# Antibody variants against a bacterial mitomycin resistance protein

The target is a bacterial mitomycin resistance protein: MHPAKVKREHVQRLTDLPNIGPAMAADLQMLGISRPEQLTGRDPYALYDELCAVTATRHDPCVIDVFISVVRFMDGGEARAWWAFTAERKGFLGEG

The starting antibody Fv, numbered sequentially along each chain, is: VH: QITLKESGPTLVKPTQTLTLTCTFSGFSLRTVGVWDSWIRQPPGKALEWLASILIRGTKLYNPSLKSRLTVTKDTSKNQVVLTMTNMDPVDTATYYCARLFFDPEDYWGQGTLVTVSS VL: DIQMTQSPSSLSTSVGDRVTITCRASQDSRNTLAWYQQKPGKAPKLLIYDASKLQSGVASRFSGSGSGTDFTFTISSLQPEDVATYFCQQLGKNSVTFGQGTKLEIK

Modelled complex:
Amino acid sequence: MHPAKVKREHVQRLTDLPNIGPAMAADLQMLGISRPEQLTGRDPYALYDELCAVTATRHDPCVIDVFISVVRFMDGGEARAWWAFTAERKGFLGEG
Amino acid sequence: QITLKESGPTLVKPTQTLTLTCTFSGFSLRTVGVWDSWIRQPPGKALEWLASILIRGTKLYNPSLKSRLTVTKDTSKNQVVLTMTNMDPVDTATYYCARLFFDPEDYWGQGTLVTVSS
Amino acid sequence: DIQMTQSPSSLSTSVGDRVTITCRASQDSRNTLAWYQQKPGKAPKLLIYDASKLQSGVASRFSGSGSGTDFTFTISSLQPEDVATYFCQQLGKNSVTFGQGTKLEIK
């Protein structure tokens, strides 16, 4: 769902989360995540590593930014566009 | 430059536990989307994947050997450690550590020959 | 689990000849197949990734093709330094699988 349309009190399904469409929801389900509350306290970088392993595919790094966005939202943060987290990801990974 | 080096015993007796360490130099263990892996090769035979550990600690094991294998990572020492229990003479092989990317920058250690005999 | 069948197991040919090695996967690989060169006493060296993409610094006489279950590795004109064992490798679901290898020699 586009972050601007997300309402915390209406979040029930994965696709109600910021930046999550049907394809990303299917990816989360492959990781054993079927409900939004299962994202609370998760490590976005670990989720990315697990997704690559399960799918035998290296995904676009922006997928990490999407995972950061939804974990932070579930931890109480604002719904934000995934690209708001790109600089943080690059800093964490040492991508100079 | 990035280098990998295997260390550990070169001779092990049957039933003993093998512990091998891979030490990384020239980069952090914080890179995602890579598989820090152990692969072995018996003399004159094919390569056999043993285990991998992803940077955030997800562990993958060859199903036929899973009960004997443990892989761990120590980011403070830039090390990946393999433990293999109940060694047998058929486990005699060169053991490699490798950082496998799904893209073109694979890195391999030189390998270490481990002989299992009485 | 995915099994890899590599053919031939050995090959002897002349300098300048075209070399073809095949690898067949038991299941669709999603084109994650790689080709490695290994010289005696050395670790494997990556030549081809994603079935057909040439690794940086690898000579253009090496190429890969194929998709699905059938993959081909080609040396367009064999050179003396190409004497080695060649392996295909595939990433599967939570796994890595290698072919049994093809030993390449010069007549």
């Amino acid at each position: 769902m586009h972050p601007a349309k997300v309402k915390r009190e209406h979040v029930q399904r994965l696709t109600d989360l910021p930046n999550i469409g049907p394809a990303m929801a299917a990816d989360l389900q492959m990781l054993g995540i079927s409900r939004p509350e299962q994202l609370t306290g998760r490590d976005p970088y670990a989720l990315y590593d697990e997704l690559c392993a399960v799918t035998a595919t290296r995904h676009d790094p922006c997928v990490i930014d999407v995972f950061i966005s939804v974990v932070r939202f579930m931890d109480g943060g604002e719904a934000r566009a995934w690209w708001a987290f790109t600089a943080e990801r690059k800093g964490f990974l040492g991508e100079g | 430059q990035i280098t990998l080096k295997e260390s550990g015993p070169t001779l092990v007796k049957p039933t003993q536990t093998l512990t091998l360490t891979c030490t990384f130099s020239g980069f952090s263990l914080r890179t995602v989307g890579v598989w820090d892996s152990w692969i072995r090769q018996p003399p004159g035979k094919a390569l056999e994947w043993l285990a991998s550990i992803l940077i955030r600690g997800t562990k993958l094991y060859n199903p036929s050997l899973k009960s004997r294998l443990t892989v761990t990572k120590d980011t403070s020492k830039n090390q990946v450690v393999l433990t293999m229990t109940n060694m047998d003479p058929v486990d005699t092989a060169t053991y490699y550590c490798a950082r496998l990317f799904f893209d073109p920058e694979d890195y391999w250690g030189q390998g270490t020959l481990v002989t299992v005999s009485s | 689990d995915i099994q890899m069948t590599q053919s031939p197991s050995s090959l002897s040919t002349s300098v300048g000849d075209r070399v073809t090695i095949t690898c067949r996967a038991s299941q669709d690989s999603r084109n994650t197949l790689a080709w490695y060169q290994q010289k005696p006493g050395k670790a494997p060296k990556l030549l081809i990734y994603d079935a057909s993409k040439l690794q940086s610094g690898v000579a253009s006489r090496f190429s890969g093709s194929g998709s699905g279950t059938d993959f081909t590795f080609t040396i367009s004109s064999l050179q003396p330094e190409d004497v080695a064992t060649y392996f295909c490798q595939q990433l599967g679901k939570n796994s890595v699988t290698f072919g049994q290898g093809t030993k390449l020699e010069i007549k």

Every structure and change in binding described here comes from computation, with nothing measured.

## The heavy chain around target Asp49

The first step combines heavy Val32 to Leu, heavy Arg56 to Ser and light Asn94 to Tyr. The valine touches target Tyr48, Ile64 and Leu93, the arginine forms a salt bridge with target Asp43, and the asparagine shares a backbone hydrogen bond with target Ala53. Would binding get stronger?

Yes, it is predicted to, and this variant becomes the template, the best design so far and the base for further mutations. Heavy Leu32 also reaches target Pro61, heavy Ser56 trades the salt bridge for an extra hydrogen bond to target Asp49, and light Tyr94 hydrogen-bonds to target Glu50. Any of the three could account for the gain.

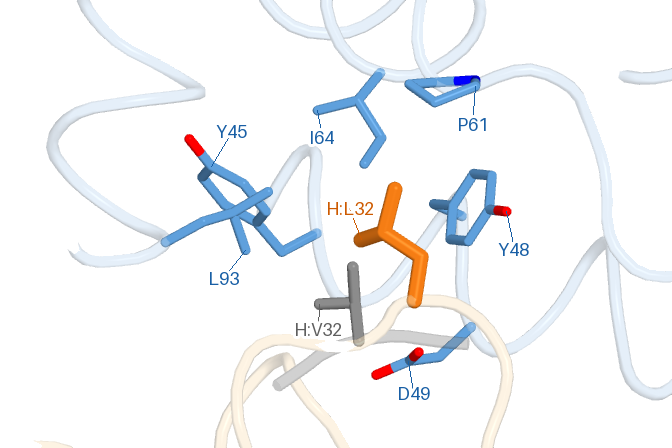
Heavy Val32 to Leu near target Tyr48, Pro61, Ile64 and Leu93, with the old side chain gray, the new one orange and target residues blue. In every panel, a dashed line is a polar contact in that particular model; the text follows the consensus of the predictions, so the two can differ.

Heavy Ile55 rests against target Leu93. Is Ile55 to Arg a downgrade from the template? Yes, a large predicted one. The antibody cannot be placed reliably, so there are no new contacts to read, but a charged side chain probably suits this hydrophobic spot poorly.

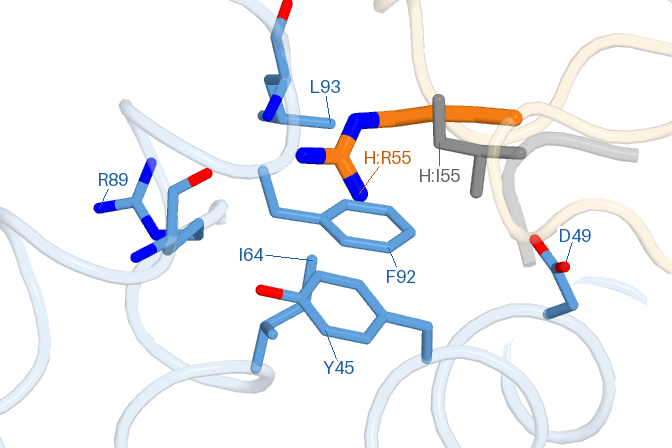
Heavy Ile55 to Arg, laid onto the template's pose near target Tyr45, Phe92 and Leu93.

The next step joins heavy Gly33 to Ser, Ile55 to Val and Ser56 to Arg. The glycine grazes target Tyr48, Cys52 and Arg58, the isoleucine meets target Leu93, and the serine bonds to target Asp49. Would this set the binder back? Yes, predicted binding worsens sharply, with no dependable pose. The blame cannot be divided among the three.

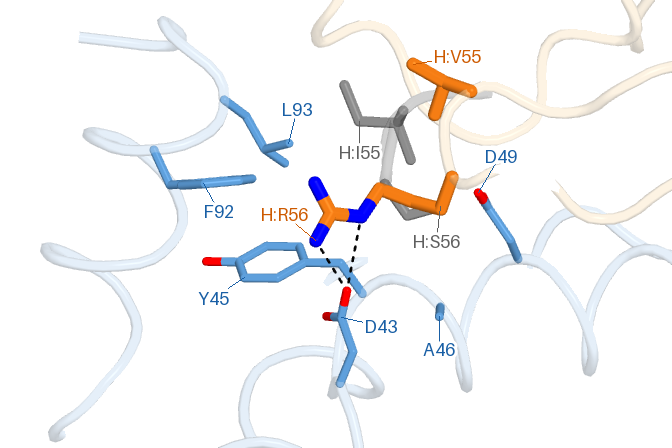
Heavy Ser56 to Arg and Ile55 to Val, near target Asp43, Asp49 and Leu93.

Heavy Ser56 lies against target Tyr45 and Ala46 and holds target Asp49 through both backbone and side chain. Would Ser56 to Arg alone hurt the binder's grip? Yes, it weakens predicted binding, so serine stays. Arginine regains the salt bridge with target Asp43 but lacks the side-chain bond to Asp49, and heavy Phe102 loses contact with target Cys52 and Ala53. Serine's short hydrogen bond may seat the antibody better than the long salt bridge does.

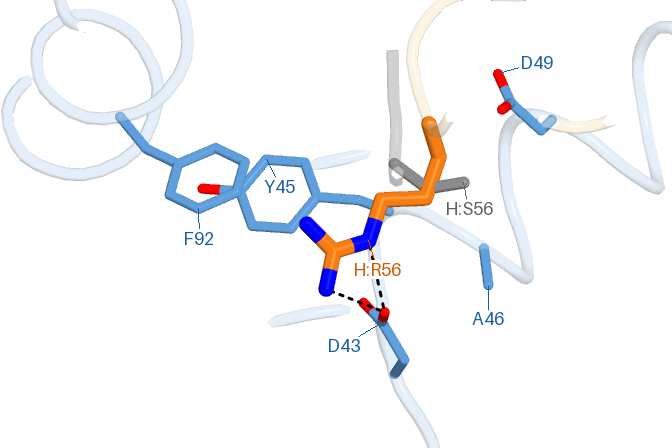
Heavy Ser56 to Arg beside target Asp43, Tyr45, Ala46 and Asp49.

## Heavy CDR3 beside target Arg58

Heavy Glu105 has no lasting contact with the target. If the binder carried Glu105 to Asp, would it bind more strongly? No, predicted binding stays about the same, and the template is unchanged. Heavy Ile55 picks up target Phe92 and heavy Asp103 picks up target Arg58, but the new aspartate stays out of contact and keeps the same charge, which may be why little changes.

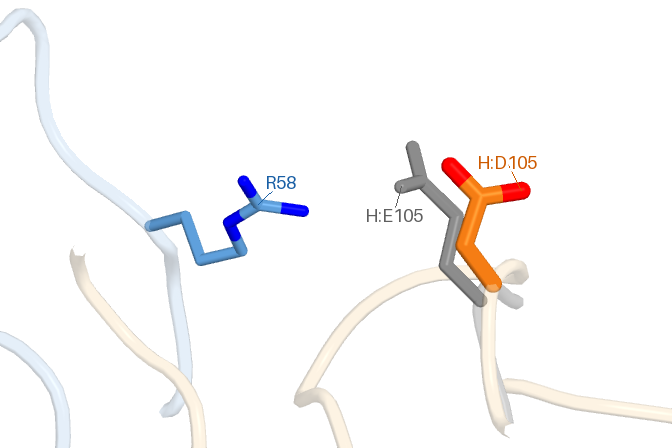
Heavy Glu105 to Asp, shown with target Arg58.

Heavy Phe101 leans on Arg58, in a target loop. Should Phe101 to Ser count as a downgrade? No, it is a predicted upgrade and joins the template. The serine makes no consistent target contact, so contacts do not explain the gain. Perhaps removing the ring lets the heavy loop settle more comfortably.

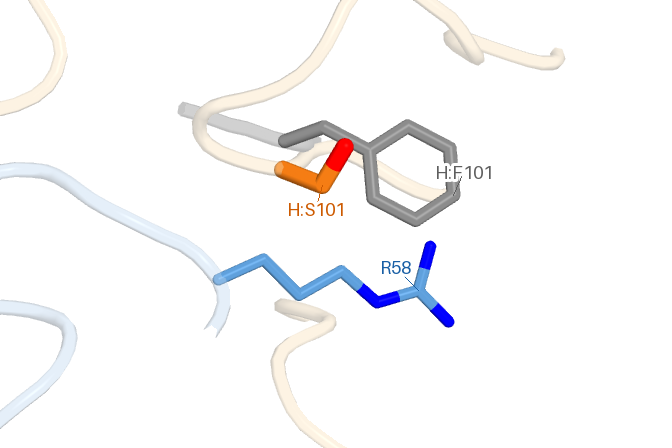
Heavy Phe101 to Ser, shown with target Arg58.

## Heavy CDR1 and CDR2 against the target helices

Heavy Ser56 still makes two hydrogen bonds to target Asp49. Would Ser56 to Pro be a move backward? Yes, computed binding is far worse, and no clear pose emerges. Proline has neither a backbone NH nor a hydroxyl, so it probably forfeits both bonds, and its ring may distort the loop.

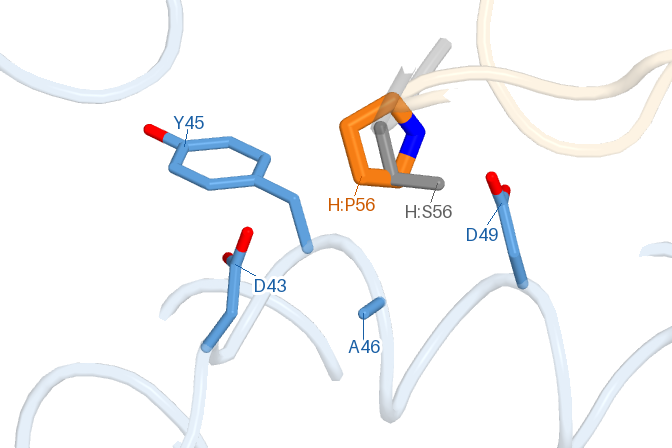
Heavy Ser56 to Pro near target Tyr45, Ala46 and Asp49.

Now take heavy Leu32 to Ile, Ser56 to Thr and Glu105 to Lys together. The leucine sits among target Tyr48, Pro61, Ile64 and Leu93, the serine holds target Asp49, and the glutamate now just brushes target Arg58. Would this variant loosen the grip? Yes, predicted binding weakens greatly, and the placement becomes uncertain. Threonine's extra methyl could crowd its site, or lysine could repel target Arg58, but this step isolates neither.

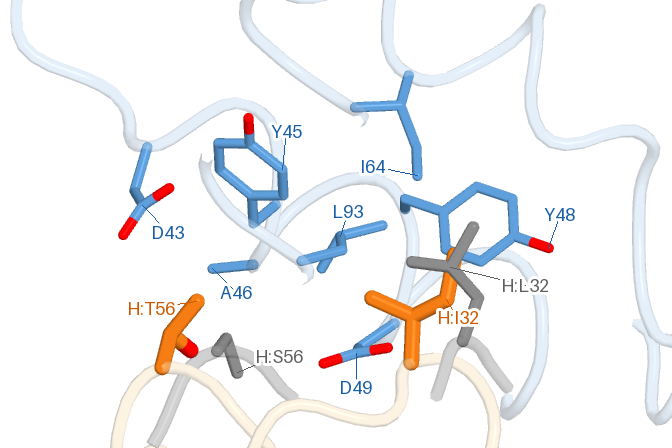
Heavy Leu32 to Ile and Ser56 to Thr, with target Tyr45, Tyr48, Asp49 and Ile64.

Another step makes heavy Leu32 to Phe, Leu54 to Ile and Asp103 to Glu. Heavy Leu32 occupies its hydrophobic patch, heavy Leu54 touches target Asp49, and the aspartate forms a salt bridge with target Arg58. Would binding strengthen? No, it is predicted to fall steeply instead, leaving no trustworthy pose. Each mutation reshapes a side chain already in contact, so any of them might spoil the fit.

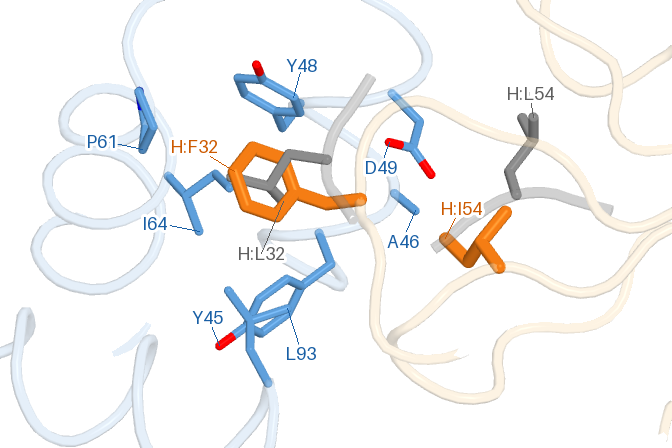
Heavy Leu32 to Phe and Leu54 to Ile, with target Tyr48, Asp49, Pro61 and Ile64.

Is heavy Leu54 to His, which replaces only the leucine lying against target Asp49, a downgrade? Yes, a severe one in the prediction. Histidine could in principle hydrogen-bond to aspartate, but no convincing pose appears. Leucine's shape may matter more here than a polar partner does.

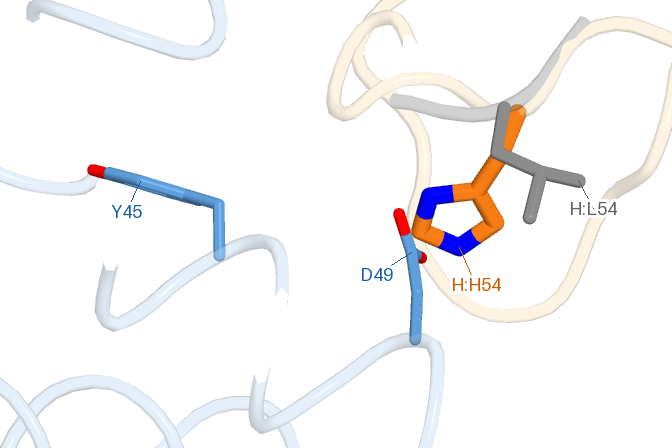
Heavy Leu54 to His, laid onto the template's pose near target Tyr45 and Asp49.

Heavy Gly33 only skims target Tyr48, Cys52 and Arg58. Would Gly33 to Leu be a setback? Yes, modelled binding worsens greatly, and the template keeps glycine. Leucine does press against target Tyr48 and Cys52, with a backbone bond to target Asp49, but the antibody shifts. Heavy Leu32 loses its backbone bond to target Arg58, and heavy Ile55 leaves target Leu93. There seems to be too little room for a bulky side chain.

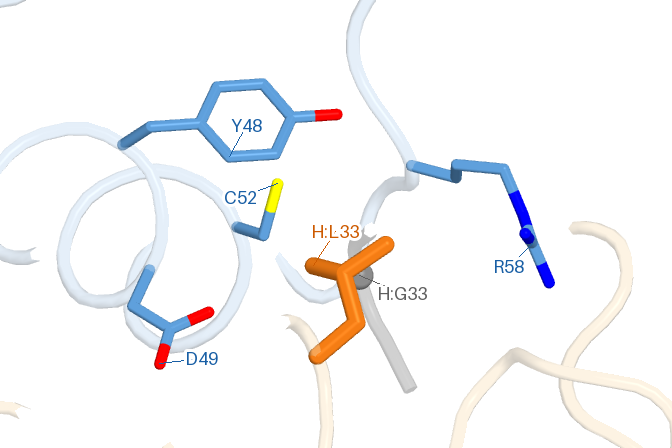
Heavy Gly33 to Leu among target Tyr48, Asp49, Cys52 and Arg58.

## Light CDR3 and target Glu50

Light Tyr94 now makes only glancing contact with target Glu50. Would Tyr94 to Trp hurt the binder's hold? No, it improves predicted binding and is carried into the template. Tryptophan lies against target Glu50 and Ala53, and neighboring light Lys93 gains a salt bridge with that glutamate. The broader ring probably covers the helix surface better and may help position the lysine.

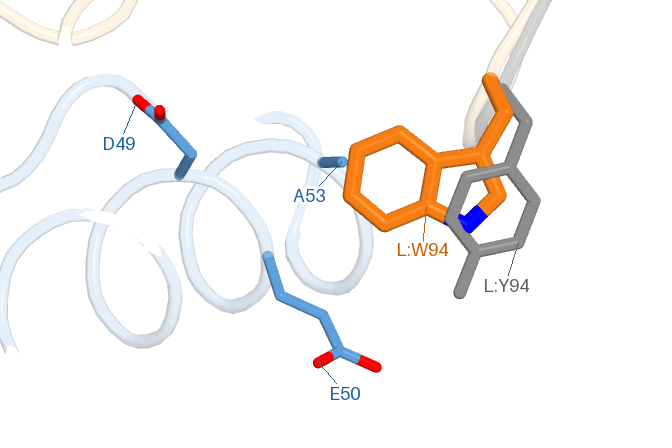
Light Tyr94 to Trp beside target Asp49, Glu50 and Ala53.

The next step combines heavy Leu29 to Val, heavy Ile55 to Leu and light Lys93 to Glu. Heavy Leu29 has no regular target contact, the isoleucine touches target Leu93, and the lysine pairs with target Glu50 while resting on target Ala53 and Val54. Would these make binding stronger?

No, it is predicted to weaken, so the template stands. Heavy Leu55 keeps target Leu93 and adds target Tyr45 and Asp49, while heavy Val29 stays out of contact. Light Glu93 loses the salt bridge and hardly reaches target Ala53, and light Arg30 loses contacts too. Placing an acid near target Glu50 is a plausible cause, though it is not tested alone.

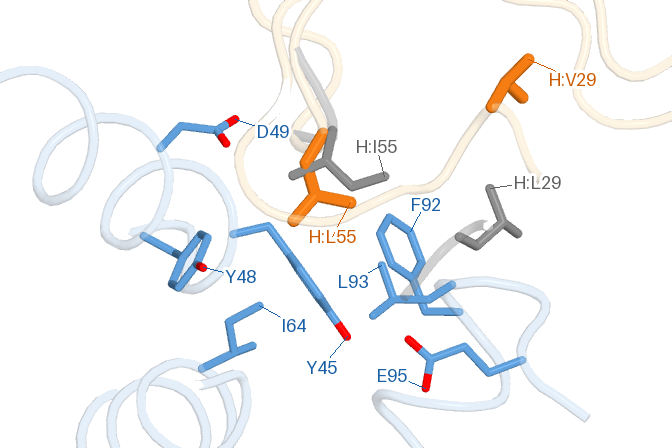
Heavy Ile55 to Leu and Leu29 to Val, with target Tyr45, Asp49, Phe92 and Leu93.

## The patch around target Leu93

In the current template, heavy Ile55 still meets target Leu93. Is Ile55 to Arg a downgrade in this setting? Yes, predicted binding is far weaker. Arginine lies against target Tyr45 and Ala46 instead, and the antibody moves, costing heavy Leu32 its contacts with target Arg58 and Pro61. The long, charged side chain apparently cannot fit without displacing its neighbors.

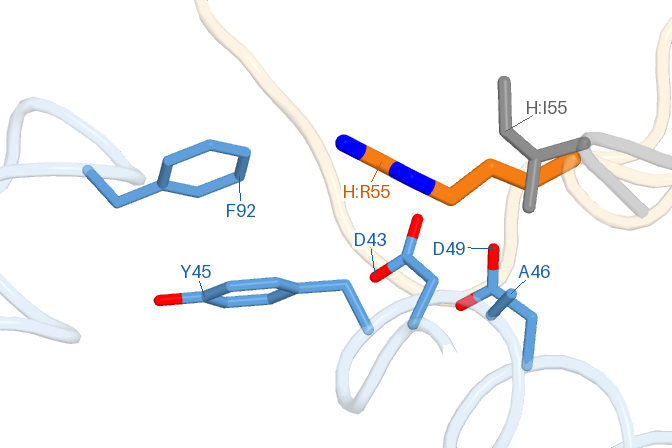
Heavy Ile55 to Arg near target Tyr45, Ala46 and Asp49, with the template laid onto the new pose.

Heavy Leu32 touches target Tyr48, Pro61, Ile64 and Leu93, and its backbone bonds to target Arg58. Would Leu32 to Ile alone be a move backward? No, in predicted binding it is more like standing still, and leucine stays. Isoleucine keeps all these contacts, so the patch seems to accept either isomer. This suggests that the earlier loss with heavy Ile32, Thr56 and Lys105 involves one or both of the other mutations.

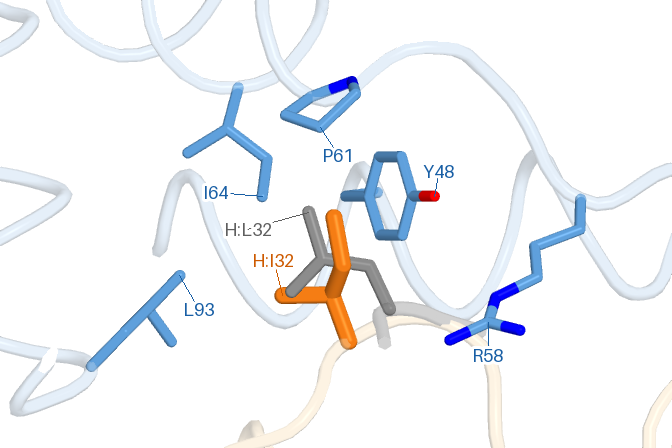
Heavy Leu32 to Ile among target Tyr48, Arg58, Pro61, Ile64 and Leu93.

Consider heavy Ile55 to Arg together with heavy Asp103 to Gly and light Arg30 to Lys. The isoleucine contacts target Leu93, the aspartate pairs with target Arg58, and light Arg30 hydrogen-bonds to the backbone of target Ala53 and Val54. Would the grip suffer?

Yes, predicted binding weakens greatly. Heavy Arg55 finds a salt bridge with target Asp43, but the pose changes and heavy Ser56 loses both bonds to target Asp49. Heavy Gly103 and light Lys30 keep only faint contacts. Heavy Arg55 is damaging alone, so the cost of the other two is unclear.

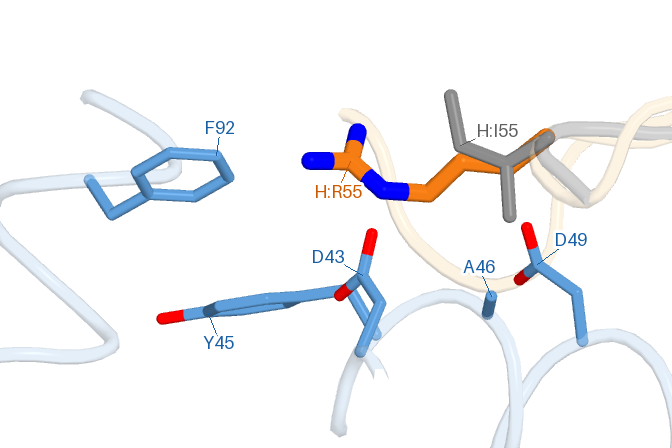
Heavy Ile55 to Arg near target Asp43, Tyr45 and Phe92, with the template laid onto the new pose.

## What this target wants

The best design carries heavy Val32 to Leu, Arg56 to Ser and Phe101 to Ser, plus light Asn94 to Trp. Its predicted binding is far better than the start's, with moderate confidence in the modelled interface.

Its sequence is: VH: QITLKESGPTLVKPTQTLTLTCTFSGFSLRTLGVWDSWIRQPPGKALEWLASILISGTKLYNPSLKSRLTVTKDTSKNQVVLTMTNMDPVDTATYYCARLSFDPEDYWGQGTLVTVSS VL: DIQMTQSPSSLSTSVGDRVTITCRASQDSRNTLAWYQQKPGKAPKLLIYDASKLQSGVASRFSGSGSGTDFTFTISSLQPEDVATYFCQQLGKWSVTFGQGTKLEIK

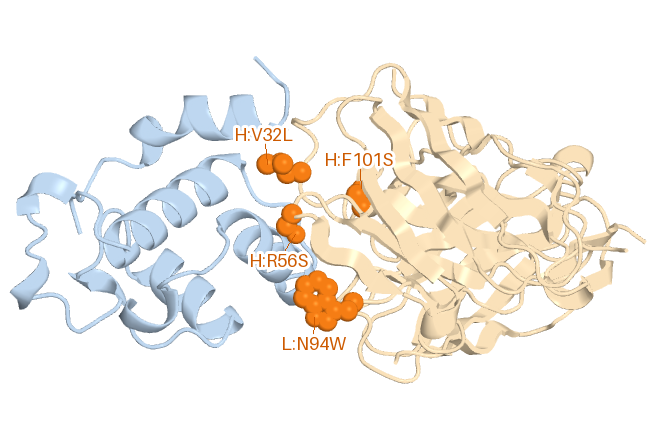
The final complex, with the target pale blue, the binder pale orange and side chains that differ from the start as orange spheres.

On the heavy chain, the predictions favor leucine or isoleucine at 32 for the target's hydrophobic patch, and Ile55 against target Leu93. Around target Asp49 they favor Gly33, Leu54 and a hydrogen-bonding Ser56. In heavy CDR3, serine outperforms phenylalanine at 101, while the best design keeps Phe102 against target Cys52, Ala53, Ala56 and Thr57, and Asp103 paired with target Arg58.

On the light chain, they favor a broad Trp94 over target Glu50 and Ala53, alongside a positive Lys93 and an Arg30 that reaches the target backbone.

They argue against arginine at heavy 55, proline or arginine at heavy 56, histidine at heavy 54 and bulk at heavy 33. A salt bridge to target Asp43 looks like a poor trade when it comes at the cost of hydrogen bonds to target Asp49.